# Mutating a minibinder against a phage tail terminator-like protein

The target is a phage tail terminator-like protein from Brevundimonas.

Target sequence: MQKVTDALLSRVGSLVLSPALPVAYPGLSFTPPAGGKYLTAEVFYNAPRWEGATSGRMDQGLLQITVVWPKGVATIQPITVADAVRSHFAKGTELFSNGRKVTVSQEPRIATPLIEDSRTLVPVTIPWVSA

Starting binder sequence: SDLDELERAAVDVARRYPPGEMYRIRFRGIPVNIEQLDDQVYALWRDEDGRKLVLIIDLRRYQ

The predicted pose of the binder on its target:
Amino acid sequence: MQKVTDALLSRVGSLVLSPALPVAYPGLSFTPPAGGKYLTAEVFYNAPRWEGATSGRMDQGLLQITVVWPKGVATIQPITVADAVRSHFAKGTELFSNGRKVTVSQEPRIATPLIEDSRTLVPVTIPWVSA
Amino acid sequence: SDLDELERAAVDVARRYPPGEMYRIRFRGIPVNIEQLDDQVYALWRDEDGRKLVLIIDLRRYQ
Repeated sequence: MQKVTDALLSRVGSLVLSPALPVAYPGLSFTPPAGGKYLTAEVFYNAPRWEGATSGRMDQGLLQITVVWPKGVATIQPITVADAVRSHFAKGTELFSNGRKVTVSQEPRIATPLIEDSRTLVPVTIPWVSA
Repeated sequence: SDLDELERAAVDVARRYPPGEMYRIRFRGIPVNIEQLDDQVYALWRDEDGRKLVLIIDLRRYQ
């Protein structure tokens, strides 16, 4: 599990955006920038339904990257960032950490923007598998 | 089982509401986010130890 998370979050770290945006990584202290533009990254692991359930030793889950944008800005802006995230994690992307391979198993999906009181959130959901 | 019941709850949400949005429910007091992406439904939550978990559900089984 740690190798999978390392592979995924290392790939997030290689994302090149113009302009560059800070990323709130899991478990790390993060101060949102004054402009209110940043990404969050979270890794979710499949909950096995059966005892001994991961037969074949395949892990699966989701990487969720959320584009955070200030309210009152045209939603094309954070959606354009979400598209760049989607392209960076295109289906079939293979990632390695310490001998463990992680593969993006489906094309990432961009959810409908969530409008909050002070910000807009655009979640990008990236399914992965690791054998 | 608890996961079977959660799966049913997640499928009910997915069948009632538009895909492509994230919905929040409570399941046995625990907040759970529900997303539908293509033929799959994801139930996302944190367990009592803080682990982030997903239940991946293939809607094709519910034809």

All structures and binding changes here are computed predictions, not laboratory measurements.

## Step 1: p.Gly20Gln

Would you expect p.Gly20Gln to loosen the binder's hold on the target? Yes, the predicted hold loosens greatly. In the parent sequence, the best design so far, this loop glycine hydrogen-bonds through its backbone to target Thr112. The variant has no reliable placement, perhaps because the loop needs a conformation that only glycine adopts easily.

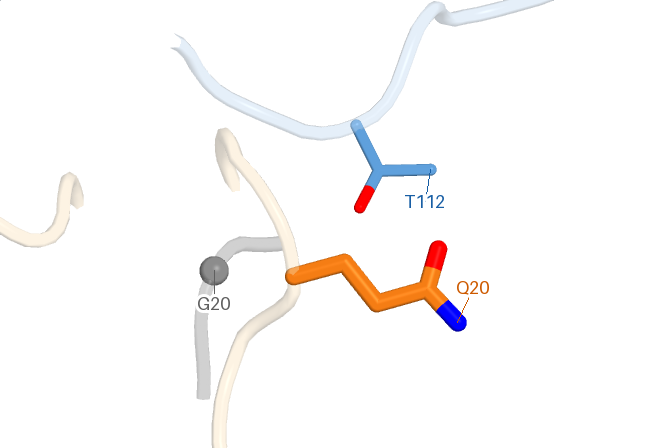
p.Gly20Gln is overlaid on the parent pose by target Thr112, with the old residue gray, the new orange and the target blue. These views use one predicted model apiece and draw its polar contacts as dashes; the text goes by what most predictions agree on, which may be fewer bonds.

## Step 2: p.Leu53Ala

Can you tell whether p.Leu53Ala binds less or more avidly than the parent sequence? Less avidly, by prediction. Binder Leu53, in strand 4, rests against target Ala47. Alanine probably offers too little nonpolar surface, though the variant's placement is uncertain.

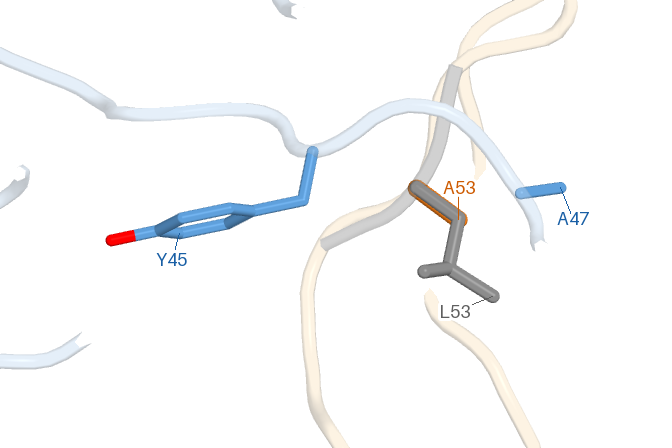
p.Leu53Ala is shown with target Tyr45 and Ala47.

## Step 3: p.Val54Ile

Rank p.Val54Ile against the parent sequence: which binds more strongly? The parent is predicted to be far stronger. Binder Val54, in strand 4, nestles among target Phe44, Tyr45, Asn46 and Leu62, and forms backbone hydrogen bonds with target Tyr45 and Ala47. The variant cannot be placed reliably; even one extra carbon may push the paired backbones apart.

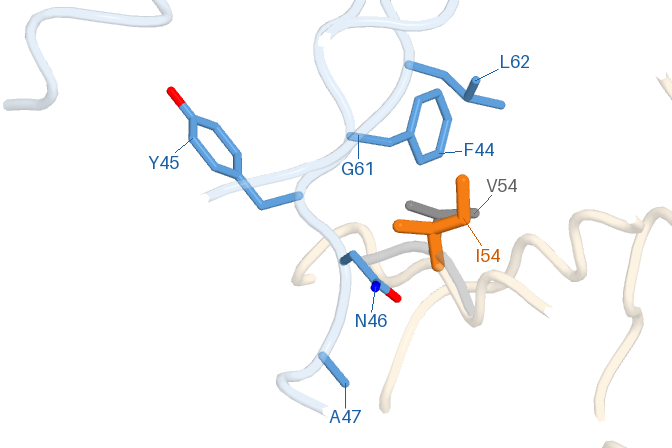
p.Val54Ile is shown with target Phe44, Tyr45, Ala47 and Leu62.

## Step 4: p.Asp38Ser

How does p.Asp38Ser look for binding? Poor; predicted binding deteriorates. Asp38, in a binder loop, lies against target Arg109 and forms a salt bridge with it. Serine is shorter and uncharged, and either difference might matter, since no dependable structure emerges.

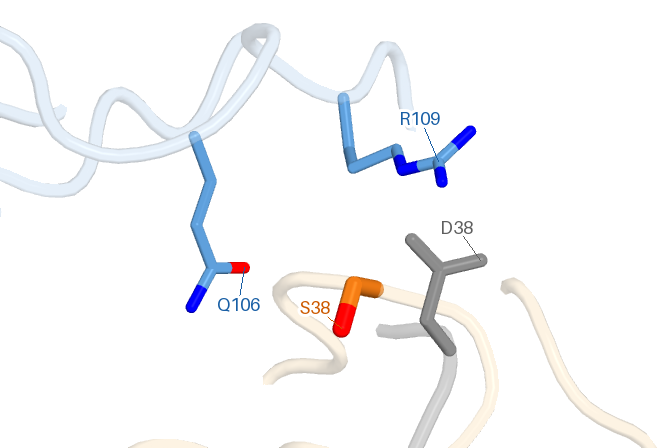
p.Asp38Ser is overlaid on the parent pose by target Gln106 and Arg109.

## Step 5: p.Val54Trp

In your opinion, does p.Val54Trp push affinity up or down? Sharply down, by prediction. The variant's position is unresolved, but a bulky indole probably cannot fit where valine meets target Phe44 and Leu62.

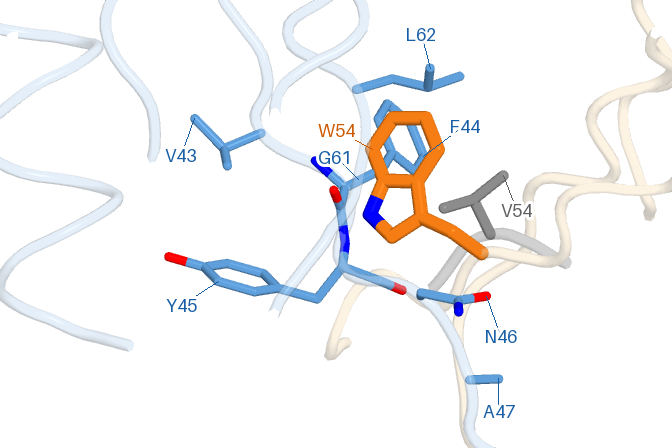
p.Val54Trp is overlaid on the parent pose by target Phe44, Tyr45, Ala47 and Leu62.

## Step 6: p.Asp38Asn

Does p.Asp38Asn improve binding? No, the prediction is roughly neutral, and the parent sequence stays. Asparagine loses the salt bridge and only grazes target Arg109. Lost charge alone therefore seems not to explain the serine result; an aspartate-like shape may matter more.

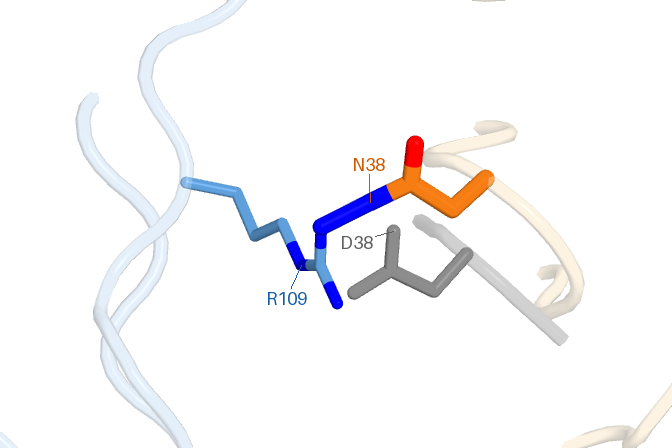
p.Asp38Asn is shown with target Arg109.

## Step 7: p.Lys52Arg

Would you expect p.Lys52Arg to loosen the hold? No, it tightens the predicted hold and joins the parent sequence. This strand 4 residue keeps its salt bridge to target Glu42, its packing against target Phe44 and its backbone hydrogen bond to target Tyr45. Arginine also reaches target Val43, so its larger side chain may fit this surface better.

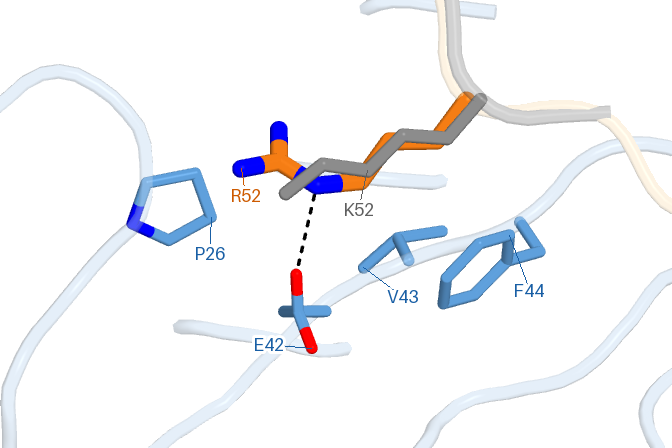
p.Lys52Arg is shown with target Glu42, Val43 and Phe44.

## Step 8: p.Leu53Glu

Would you say p.Leu53Glu binds less or more avidly than the new parent sequence? Much less avidly, as modelled, with no trustworthy placement. Replacing leucine beside the nonpolar target Ala47 plausibly removes hydrophobic contact and adds a charge that is costly to bury.

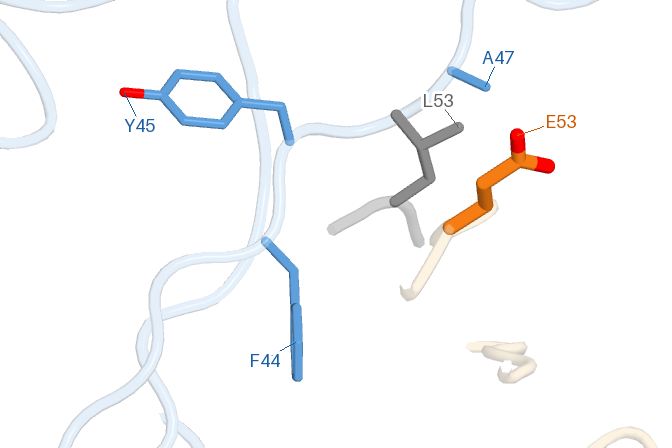
p.Leu53Glu is shown with target Phe44, Tyr45 and Ala47.

## Step 9: p.Val54Arg

Which binds more strongly, p.Val54Arg or the parent sequence? The parent, by a wide predicted margin. Valine fits against target Phe44, Tyr45 and Leu62, whereas arginine yields no convincing complex. Isoleucine, tryptophan and arginine are all larger than valine, which suggests that space is the shared problem.

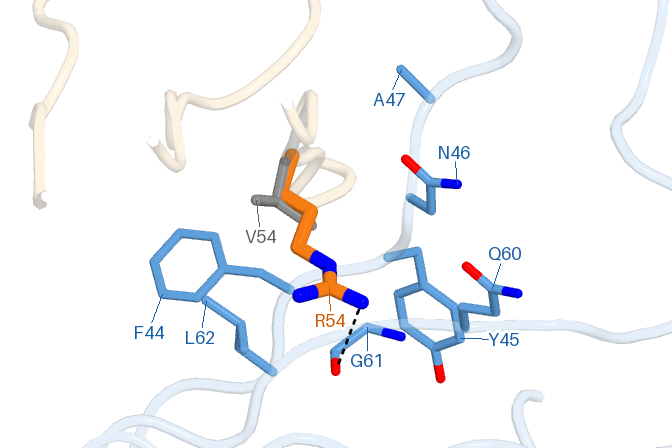
p.Val54Arg is shown with target Phe44, Tyr45, Gln60 and Leu62.

## Step 10: p.Arg46Phe

How does p.Arg46Phe look for binding? Very poor; predicted binding falls steeply, and the docking is uncertain. Binder Arg46, in strand 3, only brushes target Glu42, so its contacts do not explain the size of the loss. Positive charge near that glutamate may matter.

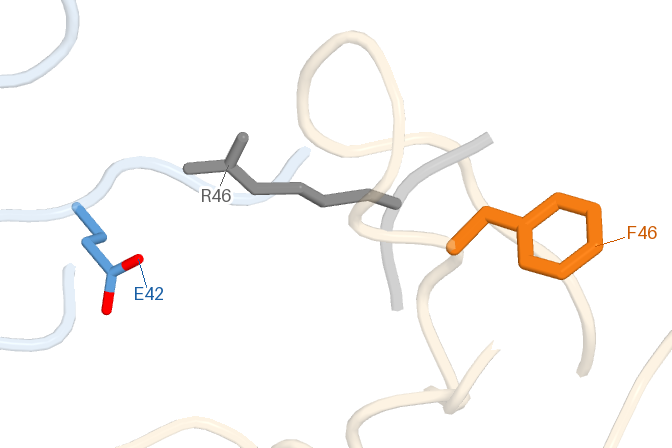
p.Arg46Phe is overlaid on the parent pose by target Glu42.

## Step 11: p.Trp45Tyr

Do you think p.Trp45Tyr pushes affinity up or down? Up, by prediction, and the mutation is kept. Either ring, on binder strand 3, contacts target Ala47. Binder Leu53 gains packing against target Tyr45, while binder Asp38, Tyr42 and Val54 lose packing against target Arg109, Thr125 and Tyr45, respectively. The smaller ring may let the interface resettle, but these mixed changes give no clear explanation.

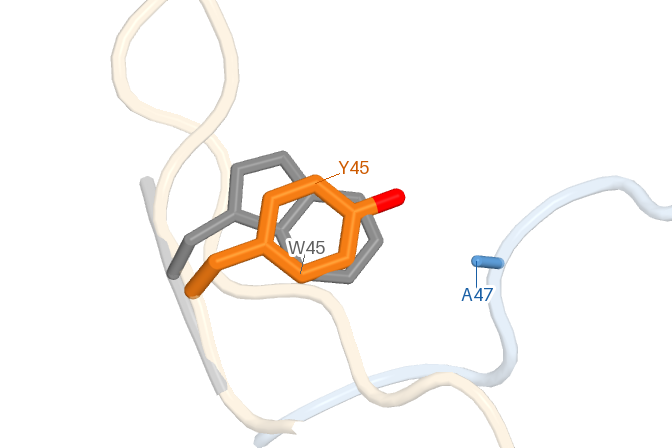
p.Trp45Tyr is shown with target Ala47.

## Step 12: p.Leu37Tyr

Does p.Leu37Tyr improve binding? Yes, predicted binding improves, and the variant becomes the parent sequence. Like leucine, this strand 2 tyrosine lies against target Arg109, and binder Tyr42 now regains contact with target Thr125. An aromatic ring may suit arginine's flat, positive end better than leucine does.

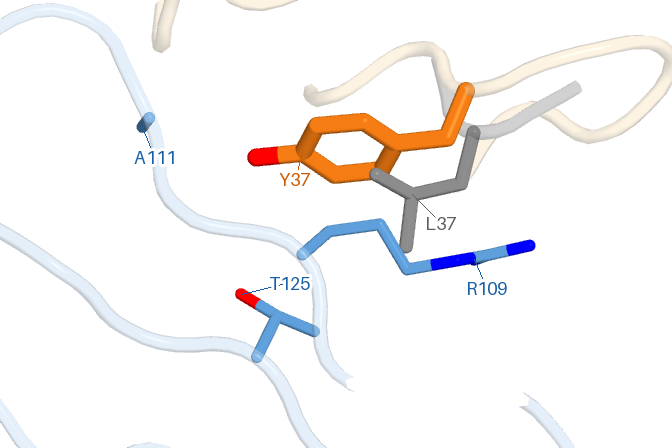
p.Leu37Tyr is shown with target Arg109, Ala111 and Thr125.

## Step 13: p.Ile56Lys

Would you expect p.Ile56Lys to loosen the hold? Yes, the modelled hold loosens. Binder Ile56, in strand 4, sits against target Gln60, whereas lysine only skims target Gln60 and Asn46. Gains elsewhere, including a hydrogen bond from binder Tyr42 to target Gln106, apparently fail to offset the lost packing.

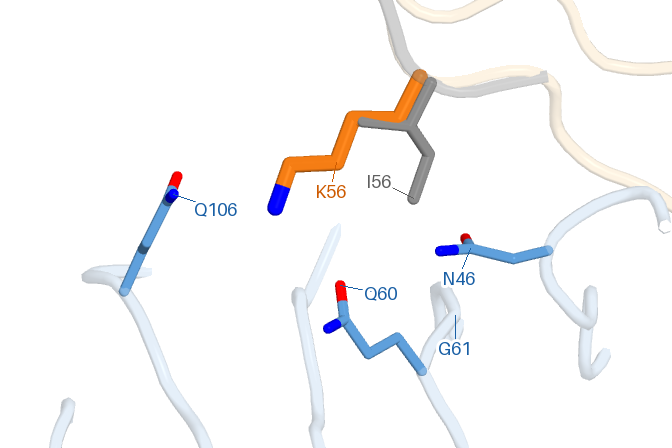
p.Ile56Lys is shown with target Asn46, Gln60 and Gln106.

## Step 14: p.Tyr37Glu

Can you tell whether p.Tyr37Glu binds less or more avidly than the parent sequence? Less avidly, the prediction says. Yet glutamate still contacts target Arg109 and adds a salt bridge, while binder Ile56 gains contact with target Asn46. These contacts do not explain the loss; perhaps an ion pair competing with water is worth less than the ring's broad surface.

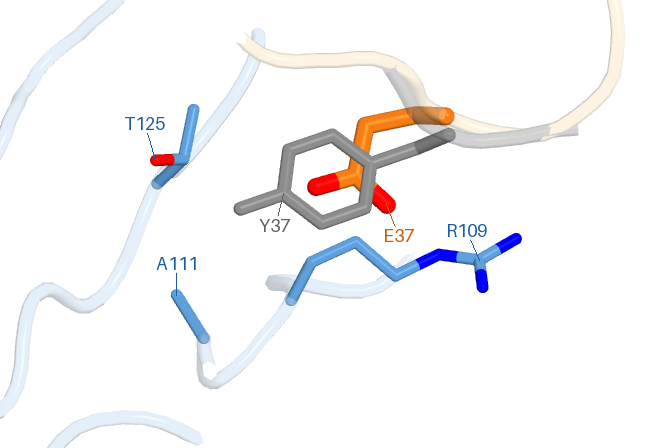
p.Tyr37Glu is shown with target Arg109, Ala111 and Thr125.

## Step 15: p.Leu55Trp

Rank p.Leu55Trp against the parent sequence: which binds more strongly? The parent, as computed. Binder Leu55, in strand 4, has only glancing contact with target Ala47 and Arg49. Tryptophan settles against that alanine, but target Arg49 loses its packing with binder Leu3 and its salt bridge with binder Glu7. The added bulk may disturb helix 1, which carries both.

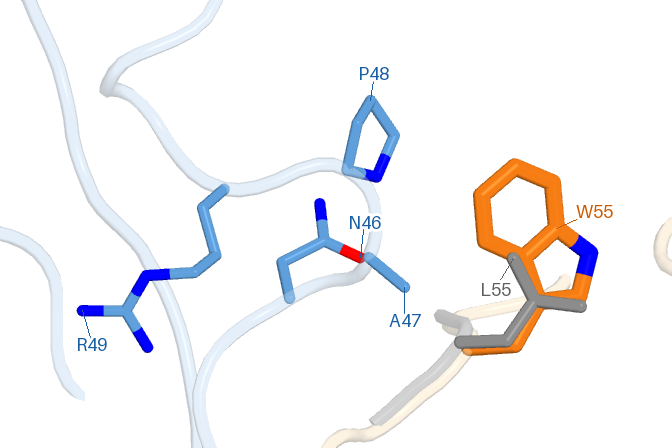
p.Leu55Trp is shown with target Ala47, Pro48 and Arg49.

## Step 16: p.Arg52Pro

How does p.Arg52Pro look for binding? Unremarkable, with predicted binding about the same, so arginine stays. Proline loses the salt bridge but contacts target Glu42, Val43 and Phe44 and keeps the backbone hydrogen bond to target Tyr45. Binder Arg46 now forms a salt bridge with target Glu42, which may compensate.

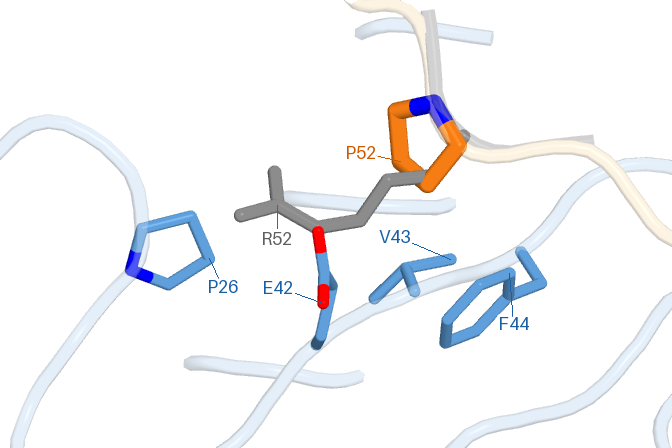
p.Arg52Pro is shown with target Glu42, Val43 and Phe44.

## The final design: p.Leu37Tyr/p.Trp45Tyr/p.Lys52Arg

The best design carries these three mutations and is predicted to bind far better than the starting binder, with a confidently modelled interface.

Final binder sequence: SDLDELERAAVDVARRYPPGEMYRIRFRGIPVNIEQYDDQVYALYRDEDGRRLVLIIDLRRYQ

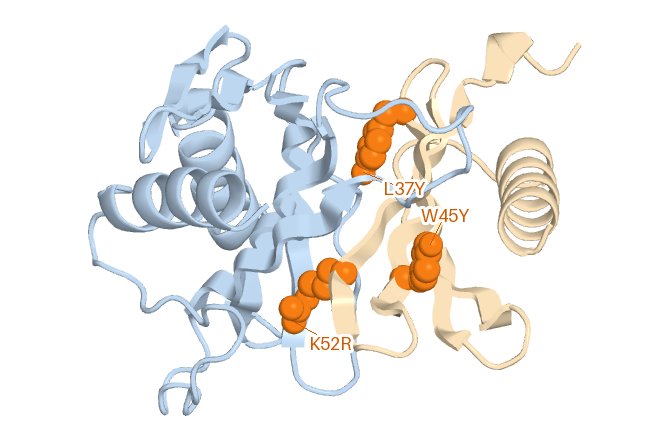
The final complex shows the target in pale blue, the binder in pale orange and the mutated side chains as orange spheres.

## What this target wants from a binder

The predictions favor a binder strand whose backbone, at positions 52 and 54, pairs with target Tyr45 and Ala47. Along that strand they prefer compact Val54, nonpolar Leu53 and Ile56, and leucine over tryptophan at 55. Near target Glu42, they favor keeping binder Arg46 and using arginine rather than lysine at 52, although proline does about as well there.

Elsewhere on the binder, tyrosine is preferred at 45, against target Ala47, and at 37, against target Arg109. Position 38 accepts aspartate or asparagine more readily than serine, and glycine suits position 20, beside target Thr112. Binder helix 1 also engages target Arg49, and binder Glu35 hydrogen-bonds to target Gln64 and Thr125, though no step tests these directly.

The predictions argue most strongly against enlarging binder Val54, placing glutamate at 53, or giving up binder Gly20 or Arg46. They also caution against trading the ring at 37 for a salt bridge, however attractive the opposite charges look.